# Designing a minibinder for ribonuclease VapC

A surface that mixes exposed aromatic rings with charges of both signs is an awkward thing to bind. A partner has to cover the greasy patches while satisfying the polar groups between them, on both helices and loops. That is the problem at this site on ribonuclease VapC from Planctomycetota, whose sequence here may represent just one domain.

The target: MAESNLILIDTCIWLPFFNRPHSDEKRHLDRLLDENRAAITGEVLYEILVGFRRNEQADWVASALFGVALIEPTWDEWRAGARLVRELRARGHSIPLTDVLLSAVALERGCAVYTIDPHFDLIPRLLKFHPE

The starting binder, 82 residues long: SKEELEERYAELKRRDDVLFEIQYLLMQAAGMEFFSEKPPEDYNEEKLPPEVKAILAVYDELLPVRDAVNKQIVATRRALAA

Predicted complex (target, then binder):
């Protein structure tokens, strides 16, 4: 499967996905899951698991996420992320390091990012998934 | 057949949607959301009101049920992709 077909899912999408069965995000992410197009990075997975108050829920979620593609940054992608942080700072933008890393992976692999966080609008050339 | 797998996949997704709705209603009854990007540092389940603890116990009984359904969803999705 070509990695450019994958959509990298930001943590902020998982919030309505897990909490609100009728949310637009639930519906759109379900479609991506049905099509085997959803992917997460290790940092996003960690944020998801930390986000549950109860161990029982986190354990269930870890099991439920087993089928989602897990993408680990390459050495070059870690370095590209660091360069991107410095580029953004030079333009006066302070964006969370995890968001910049996710974006660097997406840029290197030609993947779009699914997010509702406006920080990502500041990242040059980033492809964003636009739900229909 | 592919058609049989597609029908099974759709049925499994419908079953999980209903289970999720039940858990959503239990979360509303408890007055809680269970996922947060920044969960409160002071969460203490022992300090919850007894009726909220009872609601959470019912919620927890649904977790292995959803897990069983989700395992079938994943397996069926993989079979459809093969």
């Amino acid at each position: 499967m070509a990695e450019s077909n994958l959509i990298l899912i930001d943590t902020c999408i998982w919030l309505p996905f897990f909490n609100r069965p009728h949310s637009d995000e639930k519906r759109h992410l379900d479609r991506l899951l049905d099509e085997n197009r959803a992917a997460i990075t290790g940092e996003v997975l960690y944020e998801i698991l930390v986000g549950f108050r109860r161990n029982e829920q986190a354990d269930w979620v870890a099991s439920a996420l087993f089928g989602v593609a897990l993408i680990e940054p390459t050495w070059d992608e870690w370095r590209a992320g660091a360069r991107l942080v410095r580029e953004l700072r030079a333009r006066g933008h302070s964006i969370p390091l995890t968001d910049v890393l996710l974006s660097a992976v997406a840029l290197e692999r030609g993947c779009a990012v699914y997010t509702i966080d406006p920080h990502f609008d500041l990242i040059p050339r980033l492809l964003k998934f636009h739900p229909e | 057949s592919k058609e049989e797998l597609e029908e099974r996949y759709a049925e499994l997704k419908r079953r999980d949607d209903v289970l999720f709705e039940i858990q959503y209603l239990l979360m509303q009854a408890a007055g809680m959301e269970f996922f947060s990007e920044k969960p409160p540092e002071d969460y203490n389940e022992e300090k919850l009101p007894p009726e909220v603890k009872a609601i959470l116990a019912v919620y927890d009984e649904l977790l292995p049920v959803r897990d069983a359904v989700n395992k079938q969803i994943v397996a069926t999705r993989r079979a459809l992709a093969a």

Every structure and outcome here is computed by a prediction model, with nothing measured in a lab. The binder meets the target through two helices and the long loop between them. Each trial makes its replacements in the running best and is compared with it.

1. What happens with F35G+N70L, in the binder's loop and second helix? Predicted binding is improved, and both replacements are carried forward. Binder F35 lay against target W14, L15, F18, I48, G51 and F52. Glycine gives all that up but keeps the backbone hydrogen bond to target N19, while neighboring binder residues F34 and E37 pick up target F52 and L15. Binder L70 rests on target A64, as the asparagine did. The loop may settle better without the ring, though neither replacement can be credited alone.

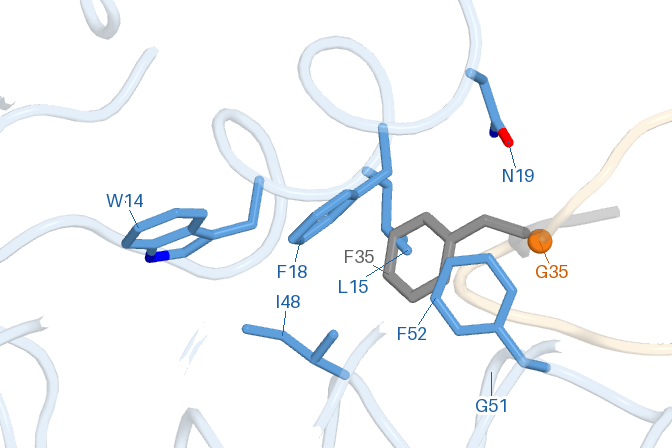
F35G beside target W14, L15, F18, N19, I48, G51 and F52, with the old side chain in gray, the new one in orange and target residues in blue. Here and below, any dashes link polar atoms that lie close in one sampled model; a bond that most other predictions lack is treated as absent in the text.

2. How does F20W fare in the first helix? It reduces predicted binding. The binder's phenylalanine lay along target F18, N19, R20, P21 and K26. Tryptophan keeps F18 and K26 but trades the others for target F17 and W60. The larger ring probably fits less well against the target's N19 to P21 stretch.

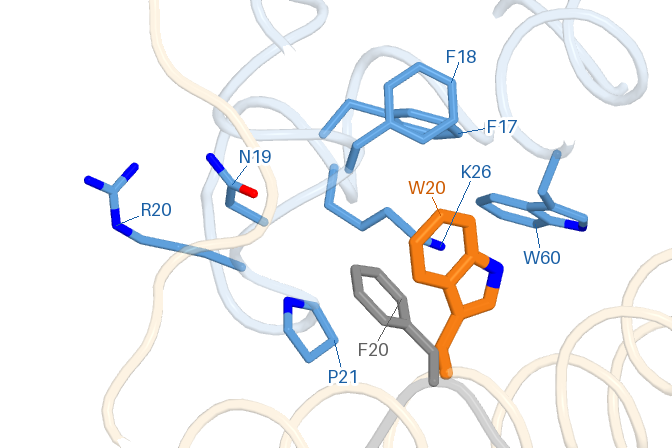
F20W with target F17, F18, N19, R20, P21, K26 and W60.

3. What about D17S, a turn earlier on that helix? Predicted binding is unchanged, and the running best keeps D17. This aspartate forms a salt bridge with target K26 but also sits near the like charge of target D30. Serine makes no steady contact, so losing an attraction and a repulsion together may roughly cancel out.

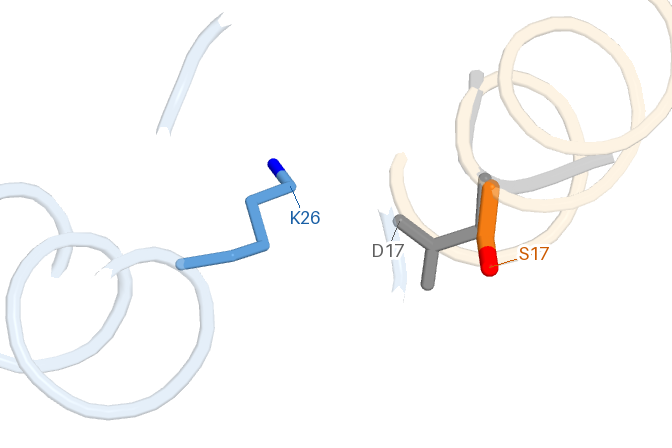
D17S with target K26.

4. What does R77Y do near the end of the second helix? Predicted binding is sharply reduced. Binder R77 donates a hydrogen bond to the backbone of target L33 and lies against L33 and N36. Tyrosine retains only the N36 contact. A stiff, neutral ring seems a poor substitute for a long, flexible cation beside target D34.

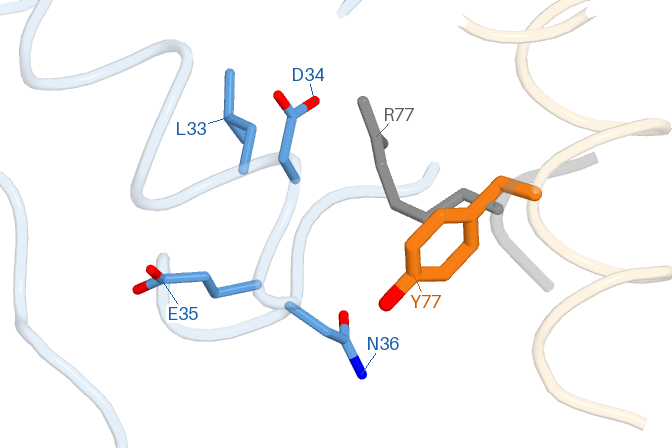
R77Y with target L33, D34, E35 and N36.

5. How does the first helix respond to Y9L? The replacement leaves predicted binding unchanged and is not kept. Binder Y9 touches and hydrogen-bonds to target D34, which leucine only grazes. Meanwhile, binder R77 gives up its hydrogen bond to target L33 and forms a salt bridge with D34, perhaps making up for the missing hydroxyl.

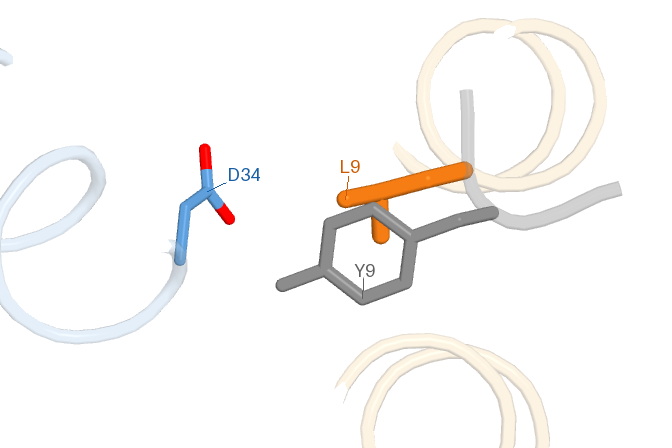
Y9L with target D34.

6. What follows from D67V, midway along the second helix? There is a large reduction in predicted binding. Valine gains contact with target W60 but cannot make the aspartate's hydrogen bond to target S63. The binder's loop also loses its backbone hydrogen bonds to target N19 and G51. D67 may help position the whole binder, although valine's weak preference for helices could contribute too.

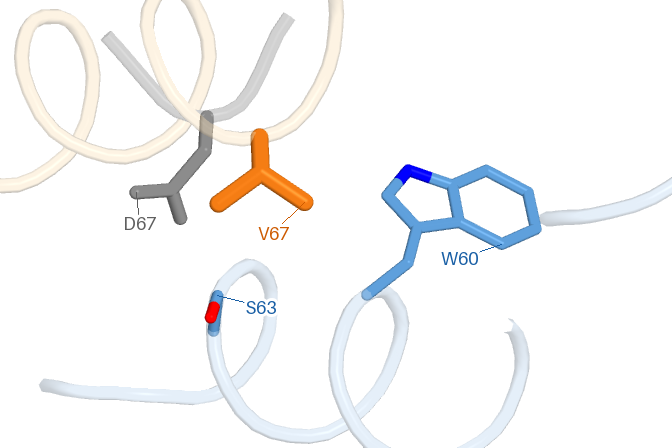
D67V with target W60 and S63.

7. How do S36Y+D67E, in the loop and second helix, do together? Predicted binding is reduced. Binder E67 preserves the hydrogen bond to target S63. In the loop, S36's backbone bond to target G51 gives way to one from Y36 to target N19, and binder F34 slips off target F52 and Q57. The disturbed loop is a plausible cause, but the pair cannot be separated.

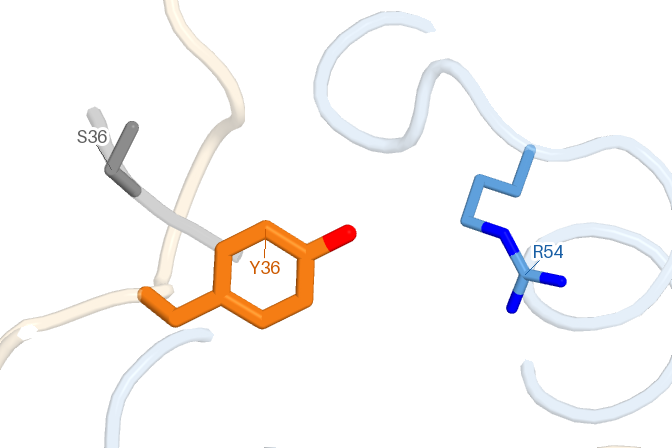
S36Y with target R54, showing the old binder laid onto the new pose.

8. What about E33D+R77K, which keep their charges in the loop and second helix? The pair reduces predicted binding. Binder D33 retains the salt bridge to target R20 but loses E33's backbone hydrogen bond to target R53. Binder K77 still bonds to the backbone of target L33, now also touching D34 and hydrogen-bonding to N36. With so much preserved, the contacts offer no clear explanation.

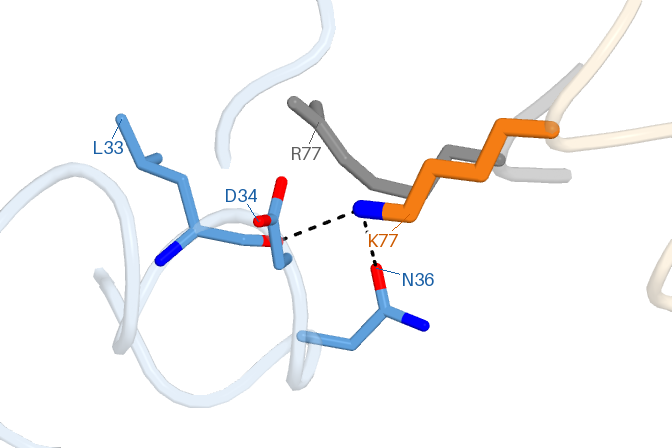
R77K with target L33, D34 and N36.

9. What is the effect of K13Y in the first helix? Predicted binding is reduced. Binder K13 forms salt bridges with target D30 and D34, whereas tyrosine offers only a hydrogen bond to D34. These neighboring carboxylates appear to prefer a positive charge that can serve both.

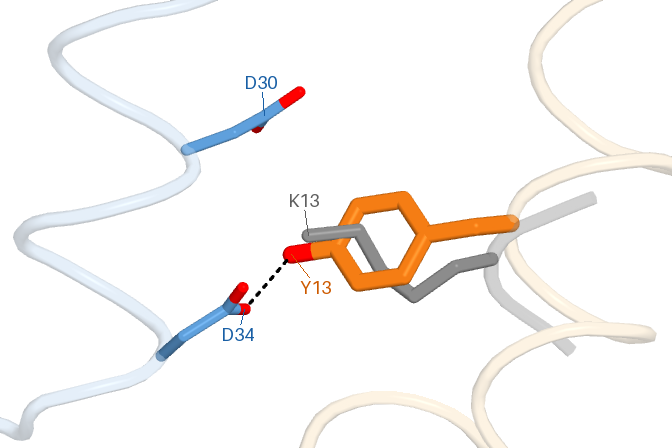
K13Y with target D30 and D34.

10. How does Y59E fare in the second helix? It improves predicted binding and joins the running best. Binder Y59 simply leaned on target Q57. Glutamate keeps that contact, adds a hydrogen bond to Q57 and forms a salt bridge with target R54. A carboxylate likely suits this spot because it can accept hydrogen bonds from both an amide and an arginine.

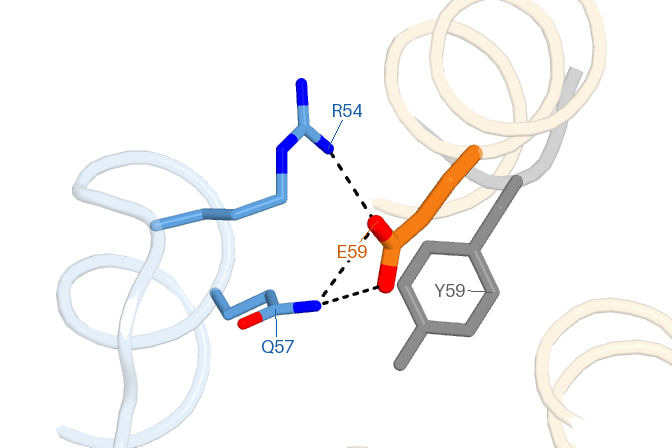
Y59E with target R54 and Q57.

11. What happens to the loop with P40G+Y43M? Predicted binding is reduced. Binder P40 rested on target R53, while glycine merely brushes target V50. Binder M43 still lies against target R53 and R54, as the tyrosine did. Either proline's rigidity or tyrosine's flat face against the arginines could be what is missed.

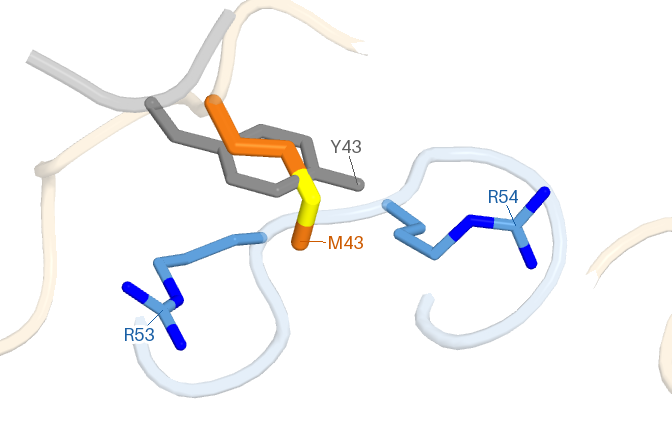
Y43M with target R53 and R54.

12. What comes of F20H+L70N, one in each helix? Predicted binding is improved, and both are kept, returning position 70 to its original residue. Binder H20 leaves target N19 and R20 but stays against F18, P21 and K26, and adds a hydrogen bond to the backbone of F18. Binder N70 still touches target A64, and binder V74 now reaches target G67. A compact ring that can hydrogen-bond is an appealing explanation, though the reversion may share the credit.

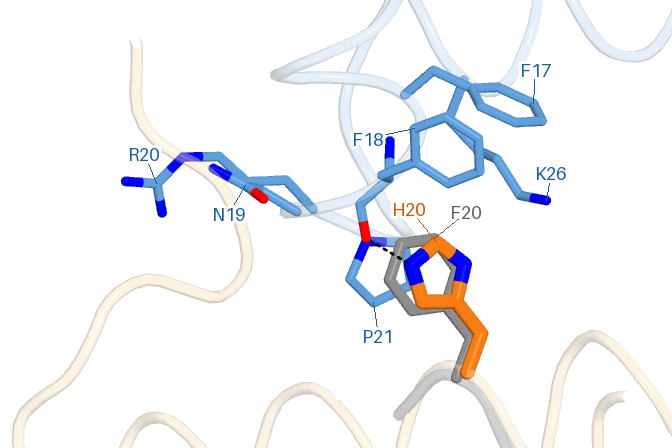
F20H with target F17, F18, N19, R20, P21 and K26.

13. How does the loop take G35S? The replacement reduces predicted binding. Serine keeps the backbone hydrogen bond to target N19 and adds contact with target F52, so lost contacts do not explain the result. The loop may favor a backbone shape that glycine adopts most easily.

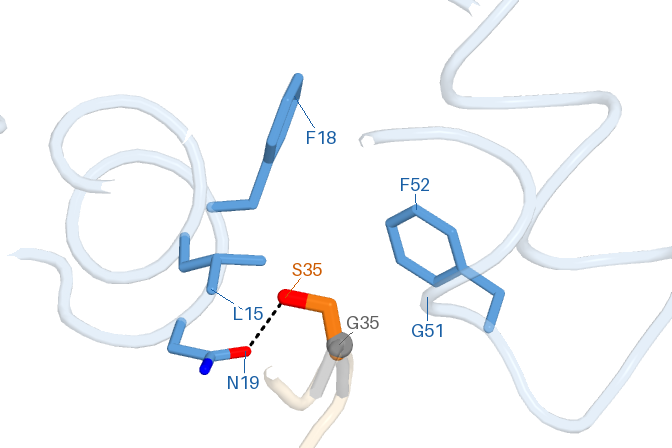
G35S with target L15, F18, N19, G51 and F52.

14. What does M27N do in the first helix? Predicted binding is reduced. Binder M27 only skims target Q57, and asparagine only skims target N19, so the contacts say little. Asparagine is a poorer helix former than methionine, and the cost may lie within the binder.

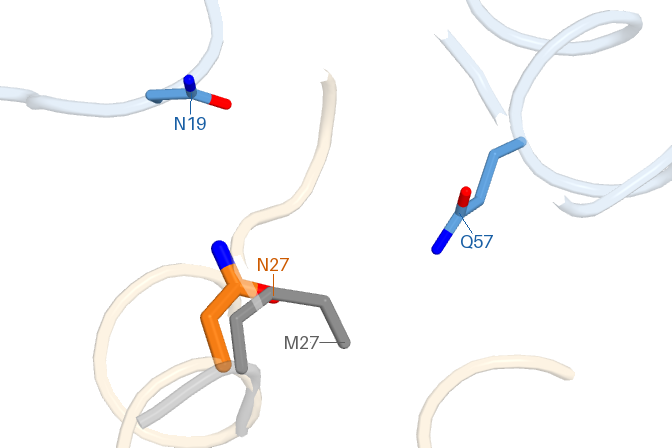
M27N with target N19 and Q57.

15. What about S36G+D60M, in the loop and second helix? Together they greatly reduce predicted binding. Binder G36 keeps the backbone bond to target G51. Binder M60 touches target R54 and E56, removing the aspartate's repulsion with E56 but also its salt bridge to R54. Binder E37 and P39 lose their contacts with target L15 and G51. The missing charge pair, a looser loop or both may be responsible.

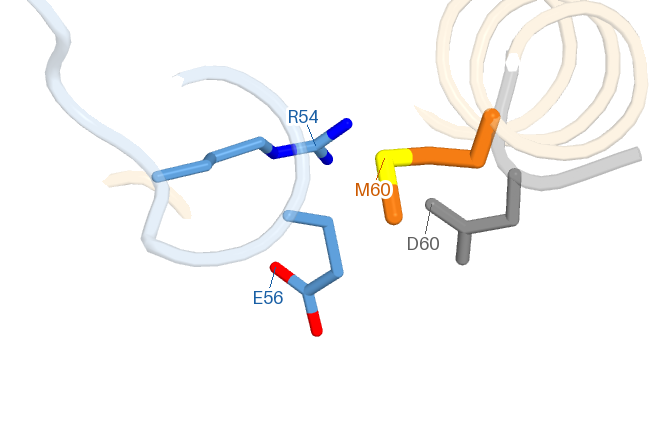
D60M with target R54 and E56.

16. How do the loop replacements F34H+E45M fare? Predicted binding is reduced. Binder F34 nestles among target F18, F52, Q57 and W60, whereas histidine touches only N19 and F52. Binder M45 lies against target R53 and R54 without E45's salt bridge to R54. Aromatic packing and charge pairing are lost together, so either could account for the drop.

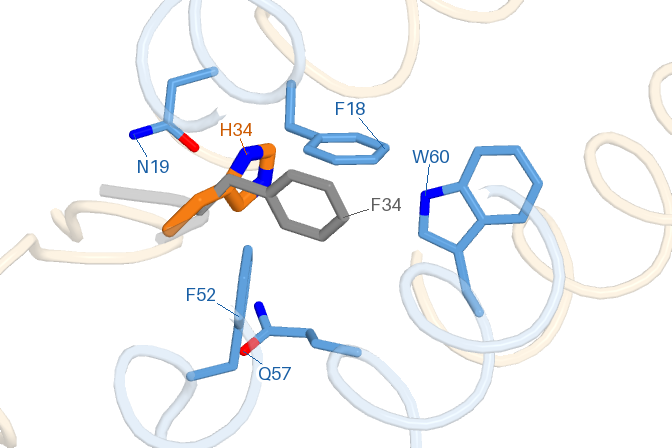
F34H with target F18, N19, F52, Q57 and W60.

17. What results from E45S+E59L, in the loop and second helix? This pair reduces predicted binding. Both binder glutamates formed salt bridges with target R54. S45 has no lasting contact, and L59 hardly reaches R54 or Q57, losing the hydrogen bond to the latter. The result fits the earlier suggestion that R54 favors acidic partners.

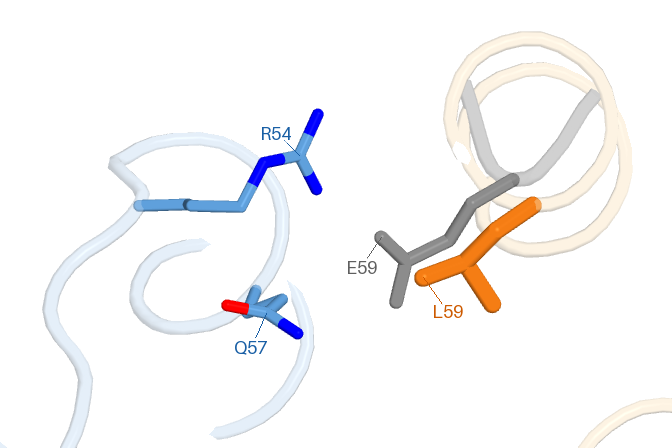
E59L with target R54 and Q57.

18. What happens with F34Q+R77T, also in the loop and second helix? Predicted binding is sharply reduced. Binder Q34 keeps only target F52 from the phenylalanine's pocket, and binder T77 no longer holds on to target L33 or N36. Separate parts of the interface lose contacts at once, and their shares of the damage are unknown.

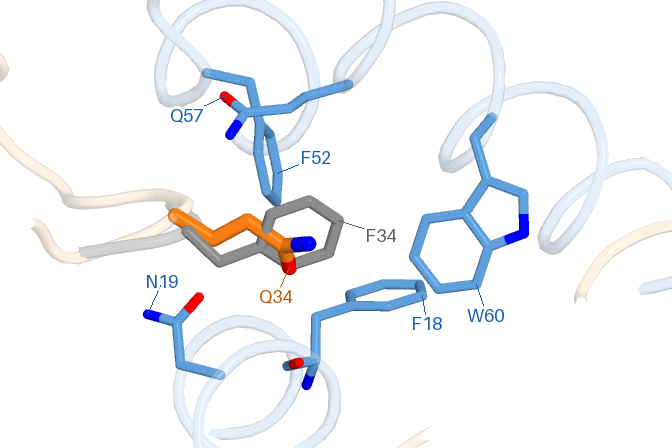
F34Q with target F18, N19, F52, Q57 and W60.

The overall best is the design from trial 12, which differs from the start by F20H+F35G+Y59E. Its predicted binding is greatly improved over the starting binder's, and the model is confident in its interface.

Its sequence: SKEELEERYAELKRRDDVLHEIQYLLMQAAGMEFGSEKPPEDYNEEKLPPEVKAILAVEDELLPVRDAVNKQIVATRRALAA

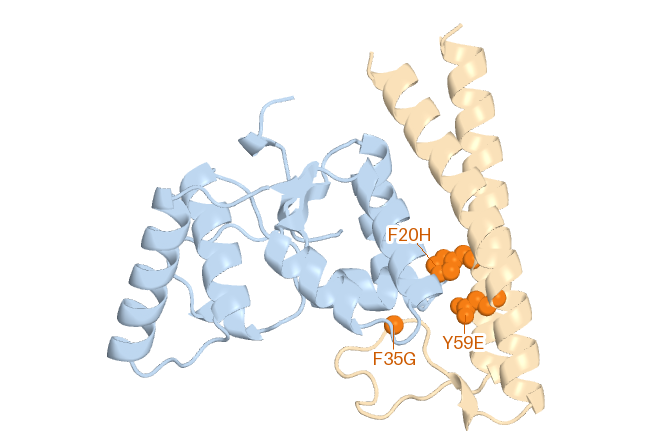
The final complex, with the target in pale blue, the binder in pale orange and the side chains that differ from the start as orange spheres.

So what does this target want? The predictions favor matching its charges patch by patch. Target R54 suits acidic side chains at binder positions 45, 59 and 60, with the clearest evidence for E59, which also bonds to target Q57. The acidic edge at target D30 and D34 suits binder K13, with binder R77 nearby against target L33 and N36. Binder position 67 favors aspartate, a hydrogen-bond partner for target S63, over valine.

In the binder's loop, the predictions favor glycine at 35 and phenylalanine at 34, where it meets target F18, F52 and W60. S36, P40 and Y43 also look worth keeping, though they, like F34, were only changed in pairs. On the first helix, position 20 favors a modest ring, with histidine bonding to the target's backbone in the best design, and 27 favors methionine over asparagine. Binder positions 9 and 17 each tolerate the replacement tried. The changes to avoid are tryptophan at 20, tyrosine at 13 or 77, and neutralizing the acids around target R54.